The target is a type III secretion system chaperone from Thalassomonas.

Target sequence: MTEHTTHLQAWLNEMGRQQGTNFTLDEQGRCFIKANDETSLCLFGIAGSDHFYINVELIEVPVTAAENLFKCALSLNLFQQETRGATIAFDDQANMLMLCYSGSYESNSFQDFSNVLNNMIDLTASLKPQLQESLSDHAQGSAPLQETAPFMHEGGLRL

Starting minibinder: SKRIEDYDVIHAYRPRPGYGPVPYVYLTNKKPKLLKREGDKYYLEVNGEEVIVDLSKLSEQQREHFFKLLSQ

Backbone model:
């Protein structure tokens, strides 16, 4: 266990204190959590990084309609208030959209860490229905671009 | 609504697609159902999933907590 994963482990020990247990990092500095029937996440530290990381599973990318799903995910990323400072990313190995956050140990208290983690779980519940709806033929959820001629692509906002 | 630190904690194993077998921390608000035991391996149903708790991979604190959950 590296010096930075020692810090994360101490937070995980505090998180389990009420229950008389702890959340243990594995040999690679990871803790996989199944928070209910539908929420799976990984907390981890990286050797040489002064940041902790939280990756929460959102939705498996289907064989069909993946383009609509990716477009929806990118649109949600654009405004960041939909993701509250986290980012939607694609995990190619798991074929999964993930909600990802990183924070520094120095600028976050244990309470900040705990709040971010719980907020990401709550945010996942809000994001999954929107992403799932993008998989239907008629569910885009946003107005089409206007006939005025914006210069930007989807995701850009300048002329 | 319920924060993750308020759940009961079960350290268990299952295979995960794309990642070899890894331990998971399962959070539950229900008593786990013991299905069978084979030595140090306890086969449980947790949140509708079949999982394996391997005592040889737990710390003493984690074992004590696990046995409290089974006995409640």
């Amino acid at each position: 266990m590296t010096e930075h994963t020692t810090h994360l482990q101490a937070w995980l020990n505090e998180m389990g204190r009420q229950q008389g247990t702890n959340f243990t990092l594995d040999e690679q500095g990871r803790c996989f959590i199944k928070a209910n029937d539908e929420t799976s996440l990984c907390l981890f530290g990286i050797a040489g990084s002064d940041h902790f990381y939280i990756n929460v599973e959102l939705i498996e990318v289907p064989v069909t309609a993946a383009e609509n799903l990716f477009k929806c995910a990118l649109s949600l990323n654009l405004f960041q208030q939909e993701t509250r400072g986290a980012t939607i990313a694609f995990d190619d190995q798991a074929n999964m959209l993930m909600l990802c956050y990183s924070g520094s140990y120095e600028s976050n208290s244990f309470q900040d860490f705990s709040n971010v983690l719980n907020n990401m779980i709550d945010l996942t519940a809000s994001l999954k229905p929107q992403l799932q709806e993008s998989l239907s033929d008629h569910a885009q959820g946003s107005a089409p671009l206007q006939e005025t001629a914006p210069f930007m692509h989807e995701g850009g906002l300048r002329l | 609504s319920k924060r993750i630190e308020d759940y009961d904690v079960i350290h268990a194993y299952r295979p995960r697609p794309g990642y070899g077998p890894v331990p998971y921390v399962y959070l539950t608000n229900k008593k786990p159902k013991l299905l069978k035991r084979e030595g140090d391996k306890y086969y449980l149903e947790v949140n509708g999933e079949e999982v394996i708790v391997d005592l040889s991979k737990l710390s003493e604190q984690q074992r004590e907590h696990f046995f409290k959950l089974l006995s409640q």

All the structures and binding effects that follow were predicted by computer, and none was measured.

## Trial 1

We began with binder Asp8 to Tyr, at a strand position that only grazed target Gln19. With this mutation in place, the binder was predicted to bind worse. The tyrosine found no steady partner, and binder Arg3 and Ile4 lost contacts with a target helix, so the cost may have been indirect.

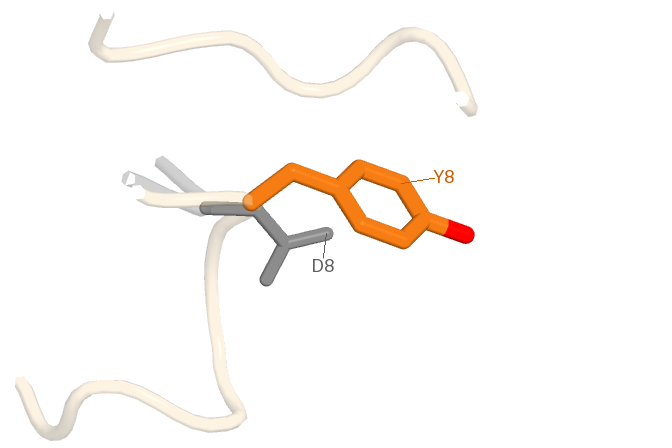
Asp8 to Tyr, with the old binder laid onto the new pose, the old side chain gray and the new orange; target residues, otherwise blue, are too distant to appear. Only one of the repeated predictions is pictured each time, with dashes for its possible hydrogen bonds; the text follows the consensus of the predictions, so the two can differ.

## Trial 2

Next came binder Ile4 to Leu. This loop residue rested against target Leu117, Asn118 and Ile121, and its backbone hydrogen-bonded to Asn118. Predicted binding was lower. Yet leucine kept most of those contacts and added a backbone bond to target Gln19, so the contacts don't explain the loss.

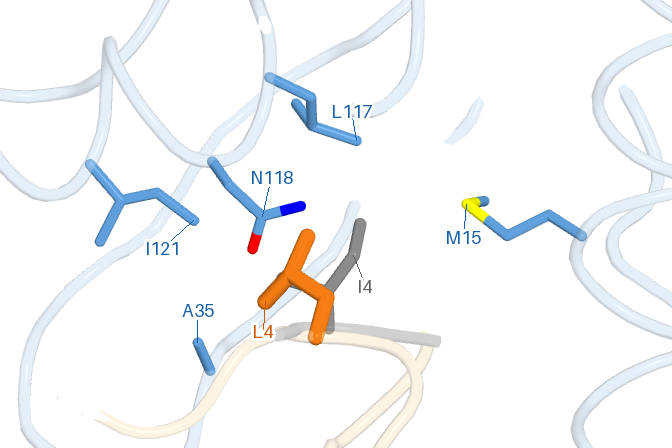
Ile4 to Leu, beside target Leu117, Asn118 and Ile121.

## Trial 3

One position along, we had binder Glu5 to Ile. The glutamate touched target Met15 and hydrogen-bonded to Ser114 and Asn118. The variant was computed to bind far less strongly than the best design so far. It could not be placed reliably, perhaps because a hydrocarbon side chain cannot make those bonds.

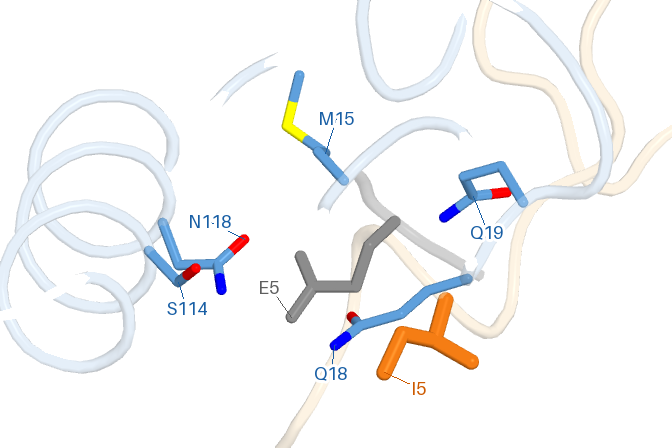
Glu5 to Ile, with target Met15, Ser114 and Asn118.

## Trial 4

This trial paired binder Arg3 to Asn with Leu27 to Phe. The arginine hydrogen-bonded to target Ser114 and Asn115, while the leucine, on the binder's second strand, lay against target Phe23, Ile33 and Ala35. The modelled complex seemed about as tightly bound, and neither mutation was kept. In a shifted pose, Asn3 had no steady partner, while Phe27 met target Phe23, Ile33 and Lys34. A loss and a gain may have cancelled.

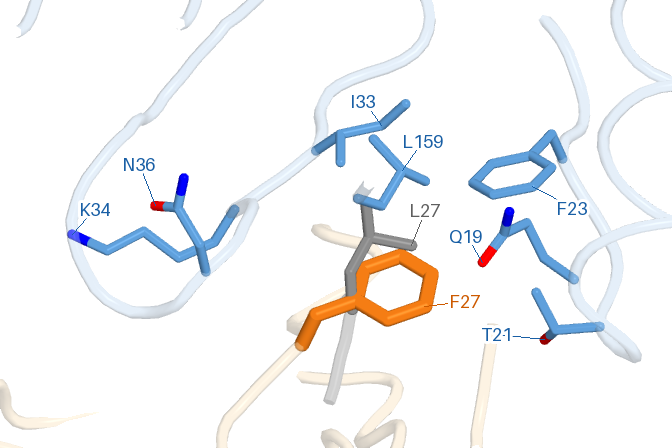
Leu27 to Phe, among target Phe23, Ile33 and Lys34.

## Trial 5

Binder Ile4 to Ser and Val9 to Ala shortened side chains that touched target Leu117 and Ile121, and Thr21 and Phe23, respectively. The result was expected to be a roughly equivalent binder, and was not kept. Ser4 let go, Ala9 retained only Thr21, and the pose moved. New contacts, including binder Tyr7 against target Asn36, may have compensated.

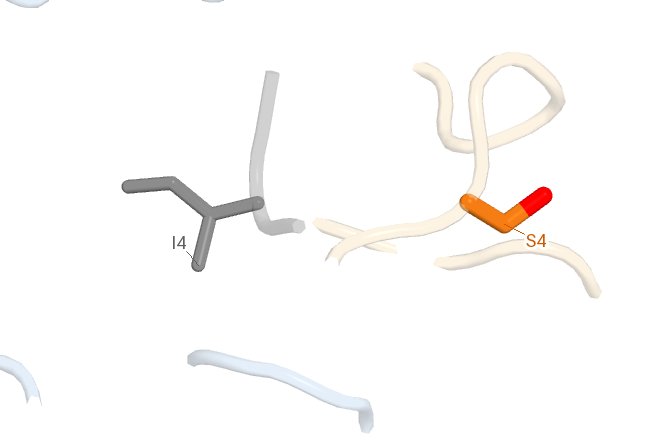
Ile4 to Ser, with the old binder laid onto the new pose and no target residue near enough to draw.

## Trial 6

Now take binder Tyr7 to Val with Leu27 to Met. The tyrosine only brushed target Gln19, and the leucine sat against target Phe23, Ile33 and Ala35. With both mutations in place, the prediction was for worse binding. Methionine still reached Phe23 and Ile33, but binder Arg3 and Ile4 lost hydrogen bonds to the target helix. That may have mattered, though we can't blame either mutation alone.

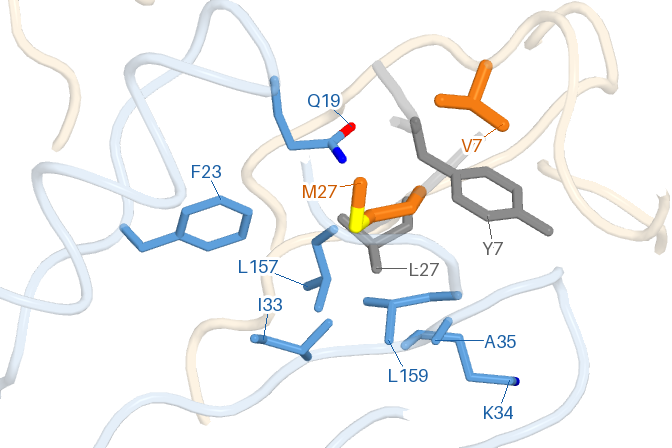
Leu27 to Met and Tyr7 to Val, with target Gln19, Phe23 and Ile33.

## Trial 7

Binder Glu5 to Pro came with Val25 to Leu. The glutamate bonded to target Ser114 and Asn118; the valine touched target Phe23 and Ile33 and paired its backbone with Phe32 and Lys34. Computed binding was far lower, and no dependable pose emerged. Proline removes the carboxylate and constrains the loop, a plausible cause that this trial could not isolate.

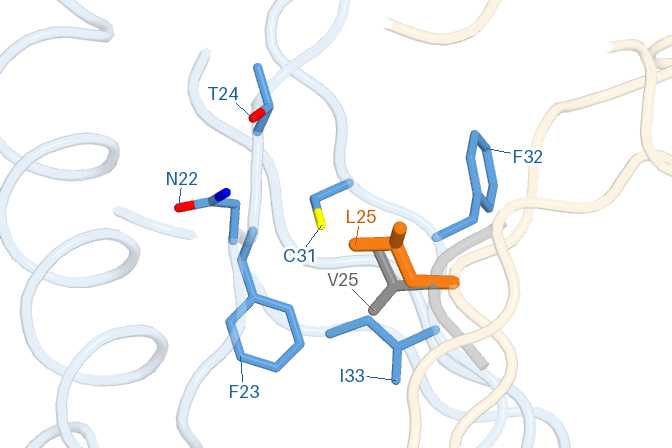
Val25 to Leu, near target Phe23, Cys31 and Ile33.

## Trial 8

In the binder's helix, His65 to Asn replaced a ring that touched target Gln19 and Thr21 and hydrogen-bonded to the Gln19 backbone. The variant was predicted to bind about as strongly as the starting design, which stayed our best. Asparagine retained Thr21, and a new backbone bond from binder Tyr7 to Gln19 may have offset the one lost.

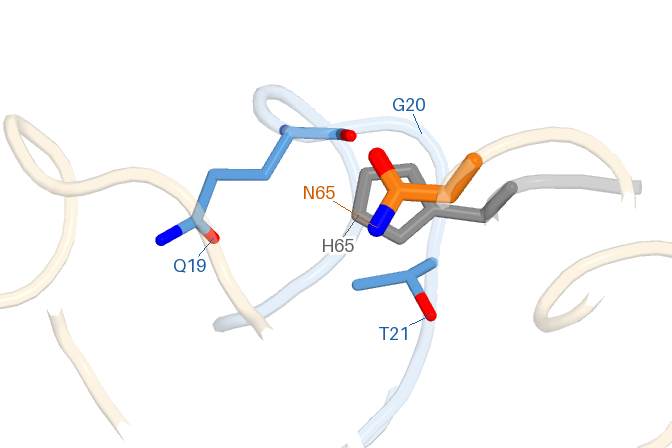
His65 to Asn, beside target Gln19, Gly20 and Thr21.

## Trial 9

On the binder's first strand, His11 to Phe changed a residue that hydrogen-bonded to the backbone of target Asn22. The modelled complex seemed more loosely bound. Phenylalanine lay against target Thr21 and Asn22 without that bond, and binder Gln61 lost its own bond to Asn22. Packing apparently could not replace polar contact with this loop.

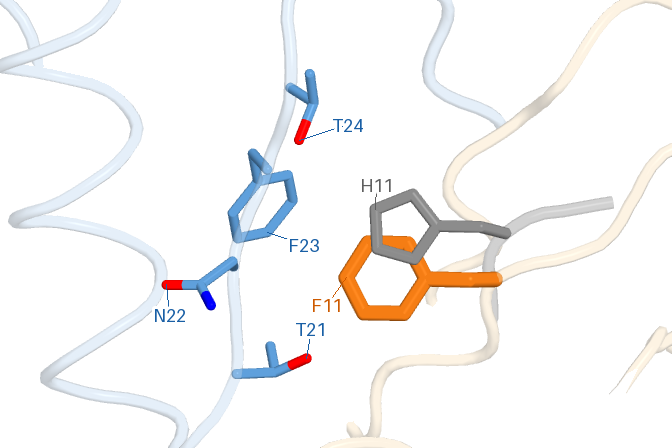
His11 to Phe, with target Thr21, Asn22 and Phe23.

## Trial 10

What about binder His11 to Asp, replacing the same partner of target Asn22? This was predicted to make an inferior binder. The shorter, charged side chain scarcely reached target Thr21 and Asn22, and binder Gln62 lost its bond to Asn22. The position seemed to need both reach and a hydrogen-bond donor.

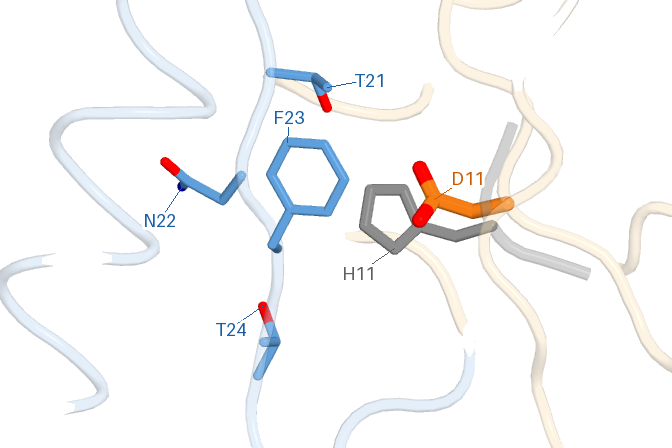
His11 to Asp, with target Thr21, Asn22 and Phe23.

## Trial 11

Binder Leu27 to Phe then appeared alone, at the site facing target Phe23, Ile33 and Ala35. With it in place, the binder was predicted to bind better, and became the best design so far. The ring lay against Phe23 and Ile33, and backbone pairing extended from target Lys34 to Asn36. The larger aromatic probably filled this hydrophobic patch better, which suggests that Arg3 to Asn had masked its benefit in trial 4.

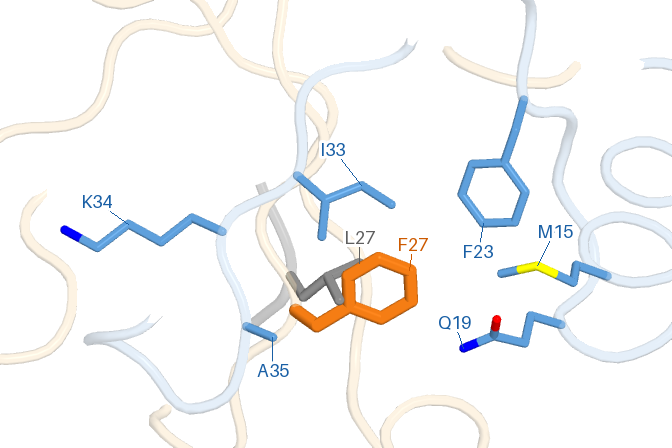
Leu27 to Phe, among target Phe23, Ile33 and Ala35.

## Trial 12

On that new background came binder Arg3 to Tyr and Glu49 to Asp. The arginine bonded to target Ser114 and Asn115, and the glutamate formed a salt bridge with target Lys34. Predicted binding fell. Asp49 kept the bridge, but Tyr3 only skimmed target Gln19, and in a shifted pose binder Ile4 lost helix contacts. That made position 3 the likelier cause.

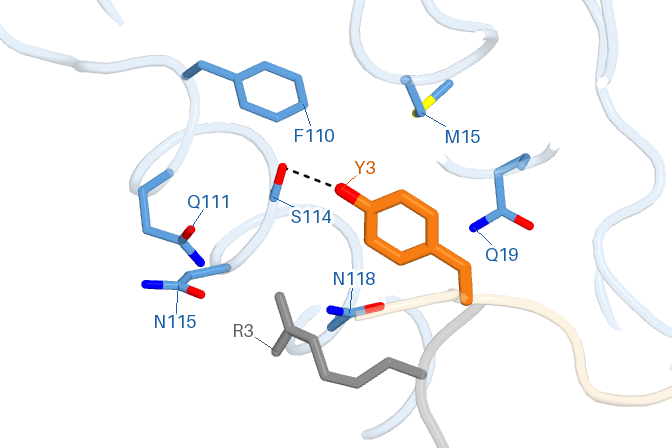
Arg3 to Tyr, with target Gln19, Ser114, Asn115 and Asn118.

## Trial 13

Binder Val25 to Ile enlarged a residue that touched target Phe23 and paired with the backbone of Phe32 and Lys34. The variant was computed to bind more strongly than the best design so far, and replaced it. Isoleucine kept those contacts and also reached target Cys31, so its extra carbon probably filled spare room beside the paired strands.

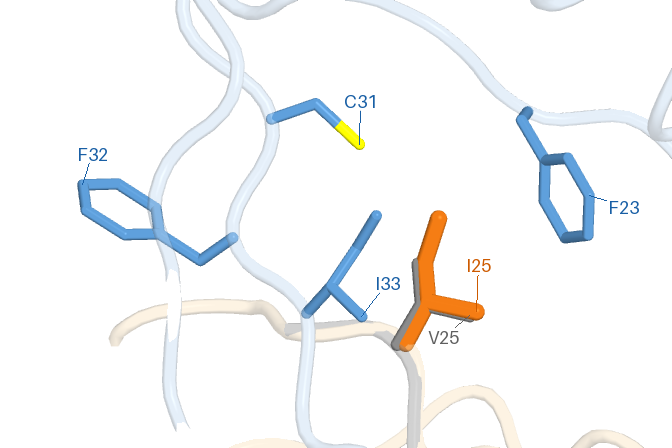
Val25 to Ile, beside target Phe23, Cys31, Phe32 and Ile33.

## Trial 14

We returned to the binder's helix with His65 to Glu, where the histidine now touched only target Thr21. The predicted complex seemed far more loosely bound. Glutamate made no lasting contact, the pose moved, and binder Arg3 lost its bonds to target Ser114 and Asn115. Since neutral asparagine had been tolerated earlier, negative charge may have been the problem.

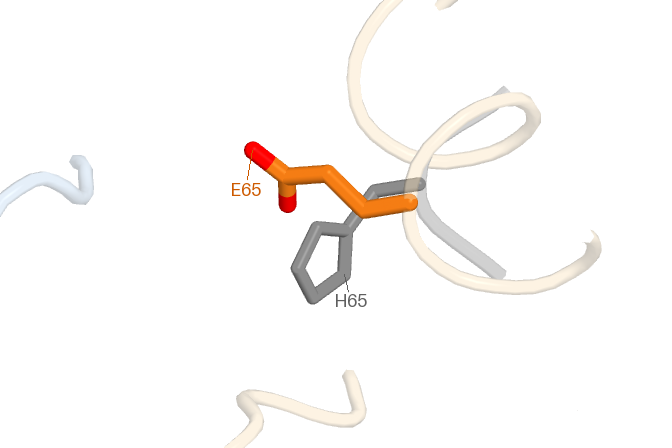
His65 to Glu, with the old binder laid onto the new pose and no target residue close enough to show.

## Trial 15

Here binder Ile25 to Leu accompanied Tyr26 to Arg. The isoleucine touched target Phe23 and Cys31, and the tyrosine lay against target Lys34 and Asp37. The pair was predicted to give a superior binder, and both were carried forward. Leu25 added target Ile33, while Arg26 formed a salt bridge with Asp37 despite the like charge of nearby Lys34. Fuller packing, the bridge or both could account for the gain.

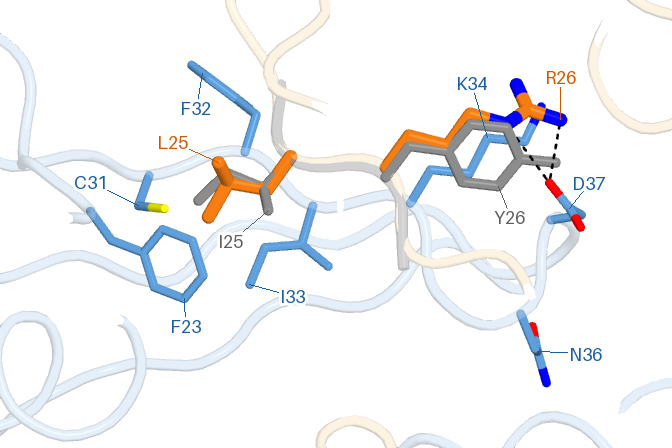
Ile25 to Leu and Tyr26 to Arg, with target Phe23, Cys31, Ile33, Lys34 and Asp37.

## Trial 16

Binder Asp8 to Tyr came up again, with the aspartate still just grazing target Gln19. This time the binder was predicted to bind far worse. Tyrosine again found no stable partner, and binder Tyr7 lost its backbone bond to Gln19. That small change hardly explains so large a drop.

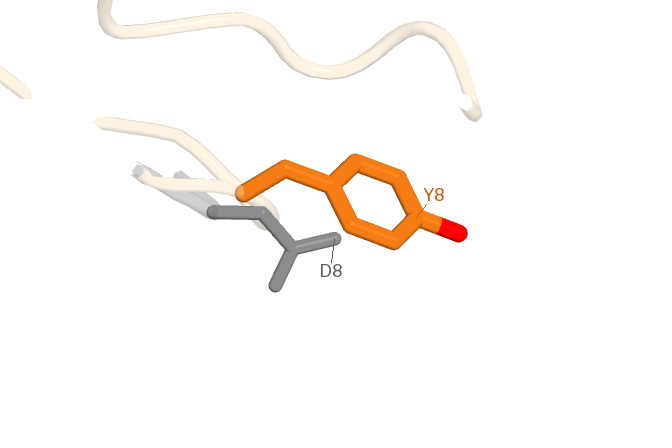
Asp8 to Tyr, with the old binder laid onto the new pose and no target residue within drawing range.

## Trial 17

Next we had binder Ile4 to Leu with Val9 to Arg. By now the isoleucine touched target Ala35 and Ile121, and the valine touched target Gln19 and Phe23. Computed binding was much lower, with no trustworthy pose. A long, charged arginine may have fitted poorly against Phe23, but Ile4 to Leu had also hurt alone.

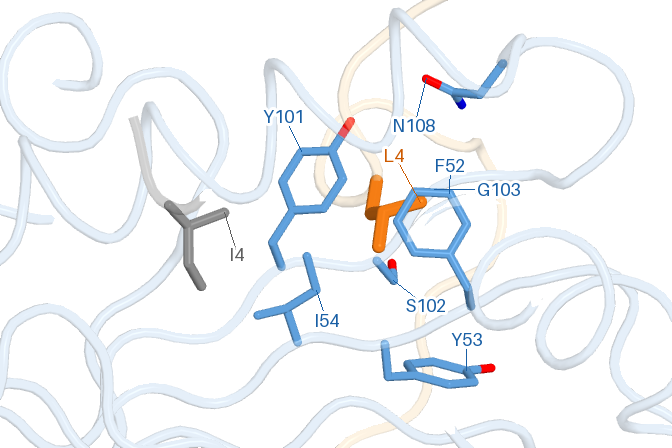
Ile4 to Leu, with the variant laid onto the earlier design's pose and target Phe52, Tyr53 and Tyr101 drawn.

## Trial 18

Binder Glu5 to Leu replaced a residue that hydrogen-bonded to target Asn118 and, through its backbone, to Gln19. The variant was predicted to bind far less strongly than the best design so far. Its placement was uncertain, as with isoleucine and proline here, suggesting that glutamate's polar contacts helped anchor the loop.

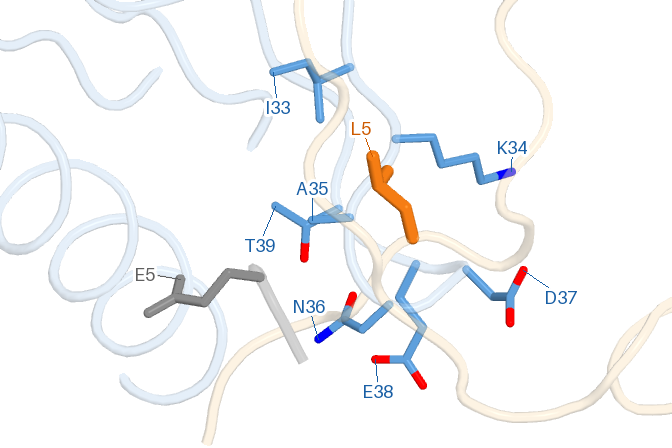
Glu5 to Leu, with the variant laid onto the earlier design's pose and target Ile33 through Thr39 drawn.

## Trial 19

Binder Arg3 to His was combined with Pro23 to Val. The arginine bonded to target Ser114 and Asn115 and leaned on Asn118, while the proline only brushed target Phe32. The modelled complex seemed much more loosely bound, and had no reliable pose. Histidine may have lacked arginine's reach, though losing proline's rigidity could also have contributed.

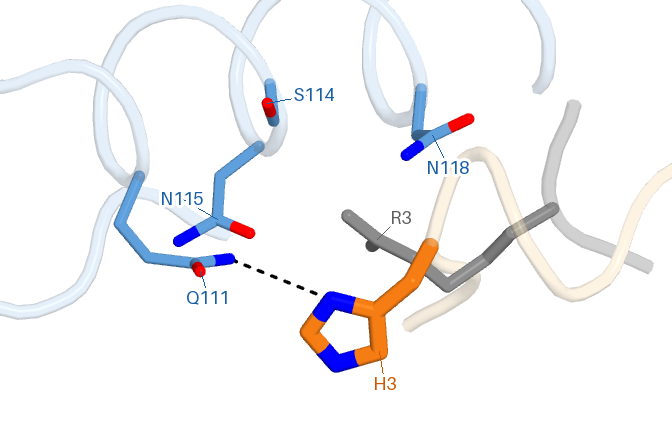
Arg3 to His, beside target Gln111, Ser114, Asn115 and Asn118.

## What the predictions favored

The best design overall came from trial 15. It carried Val25 to Leu, Tyr26 to Arg and Leu27 to Phe, and was predicted to bind far better than the start, with a confidently modelled interface.

Final sequence: SKRIEDYDVIHAYRPRPGYGPVPYLRFTNKKPKLLKREGDKYYLEVNGEEVIVDLSKLSEQQREHFFKLLSQ

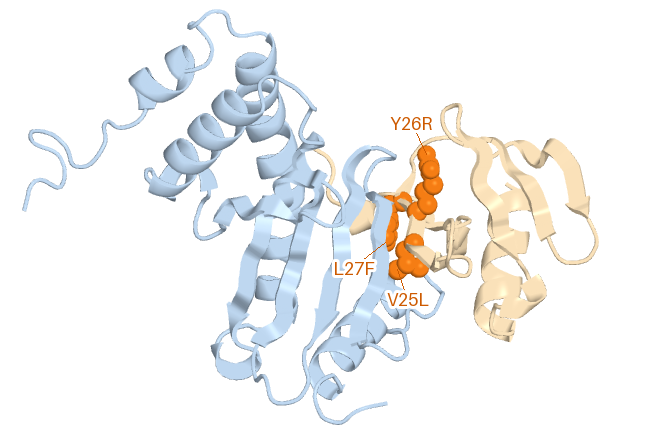
The final complex, with the target pale blue, the binder pale orange and the side chains that differ from the start as orange spheres.

So what did this target want? The predictions favored a binder strand paired with the target backbone from Phe32 to Asp37. On that strand, they preferred substantial hydrophobic side chains, Leu25 and Phe27, against the patch formed by target Phe23, Cys31 and Ile33. Alongside, binder Glu49 met target Lys34 and binder Arg26 met target Asp37, although that arginine was never tested alone.

Around this core, they favored keeping binder Arg3 and Glu5 for hydrogen bonds to the target helix at Ser114, Asn115 and Asn118. The target loop at Thr21 and Asn22 suited polar partners such as binder His11, Gln61 and Gln62. Binder Ile4 and Val9 supplied hydrophobic contact, though shrinking both together was tolerated.

The changes to avoid in the binder, on these predictions, were nonpolar residues at position 5, leucine at 4, tyrosine at 8, phenylalanine or aspartate at 11, and glutamate at 65. Replacing Arg3 or putting arginine at 9 also looked unfavorable, but that evidence came only from paired mutations.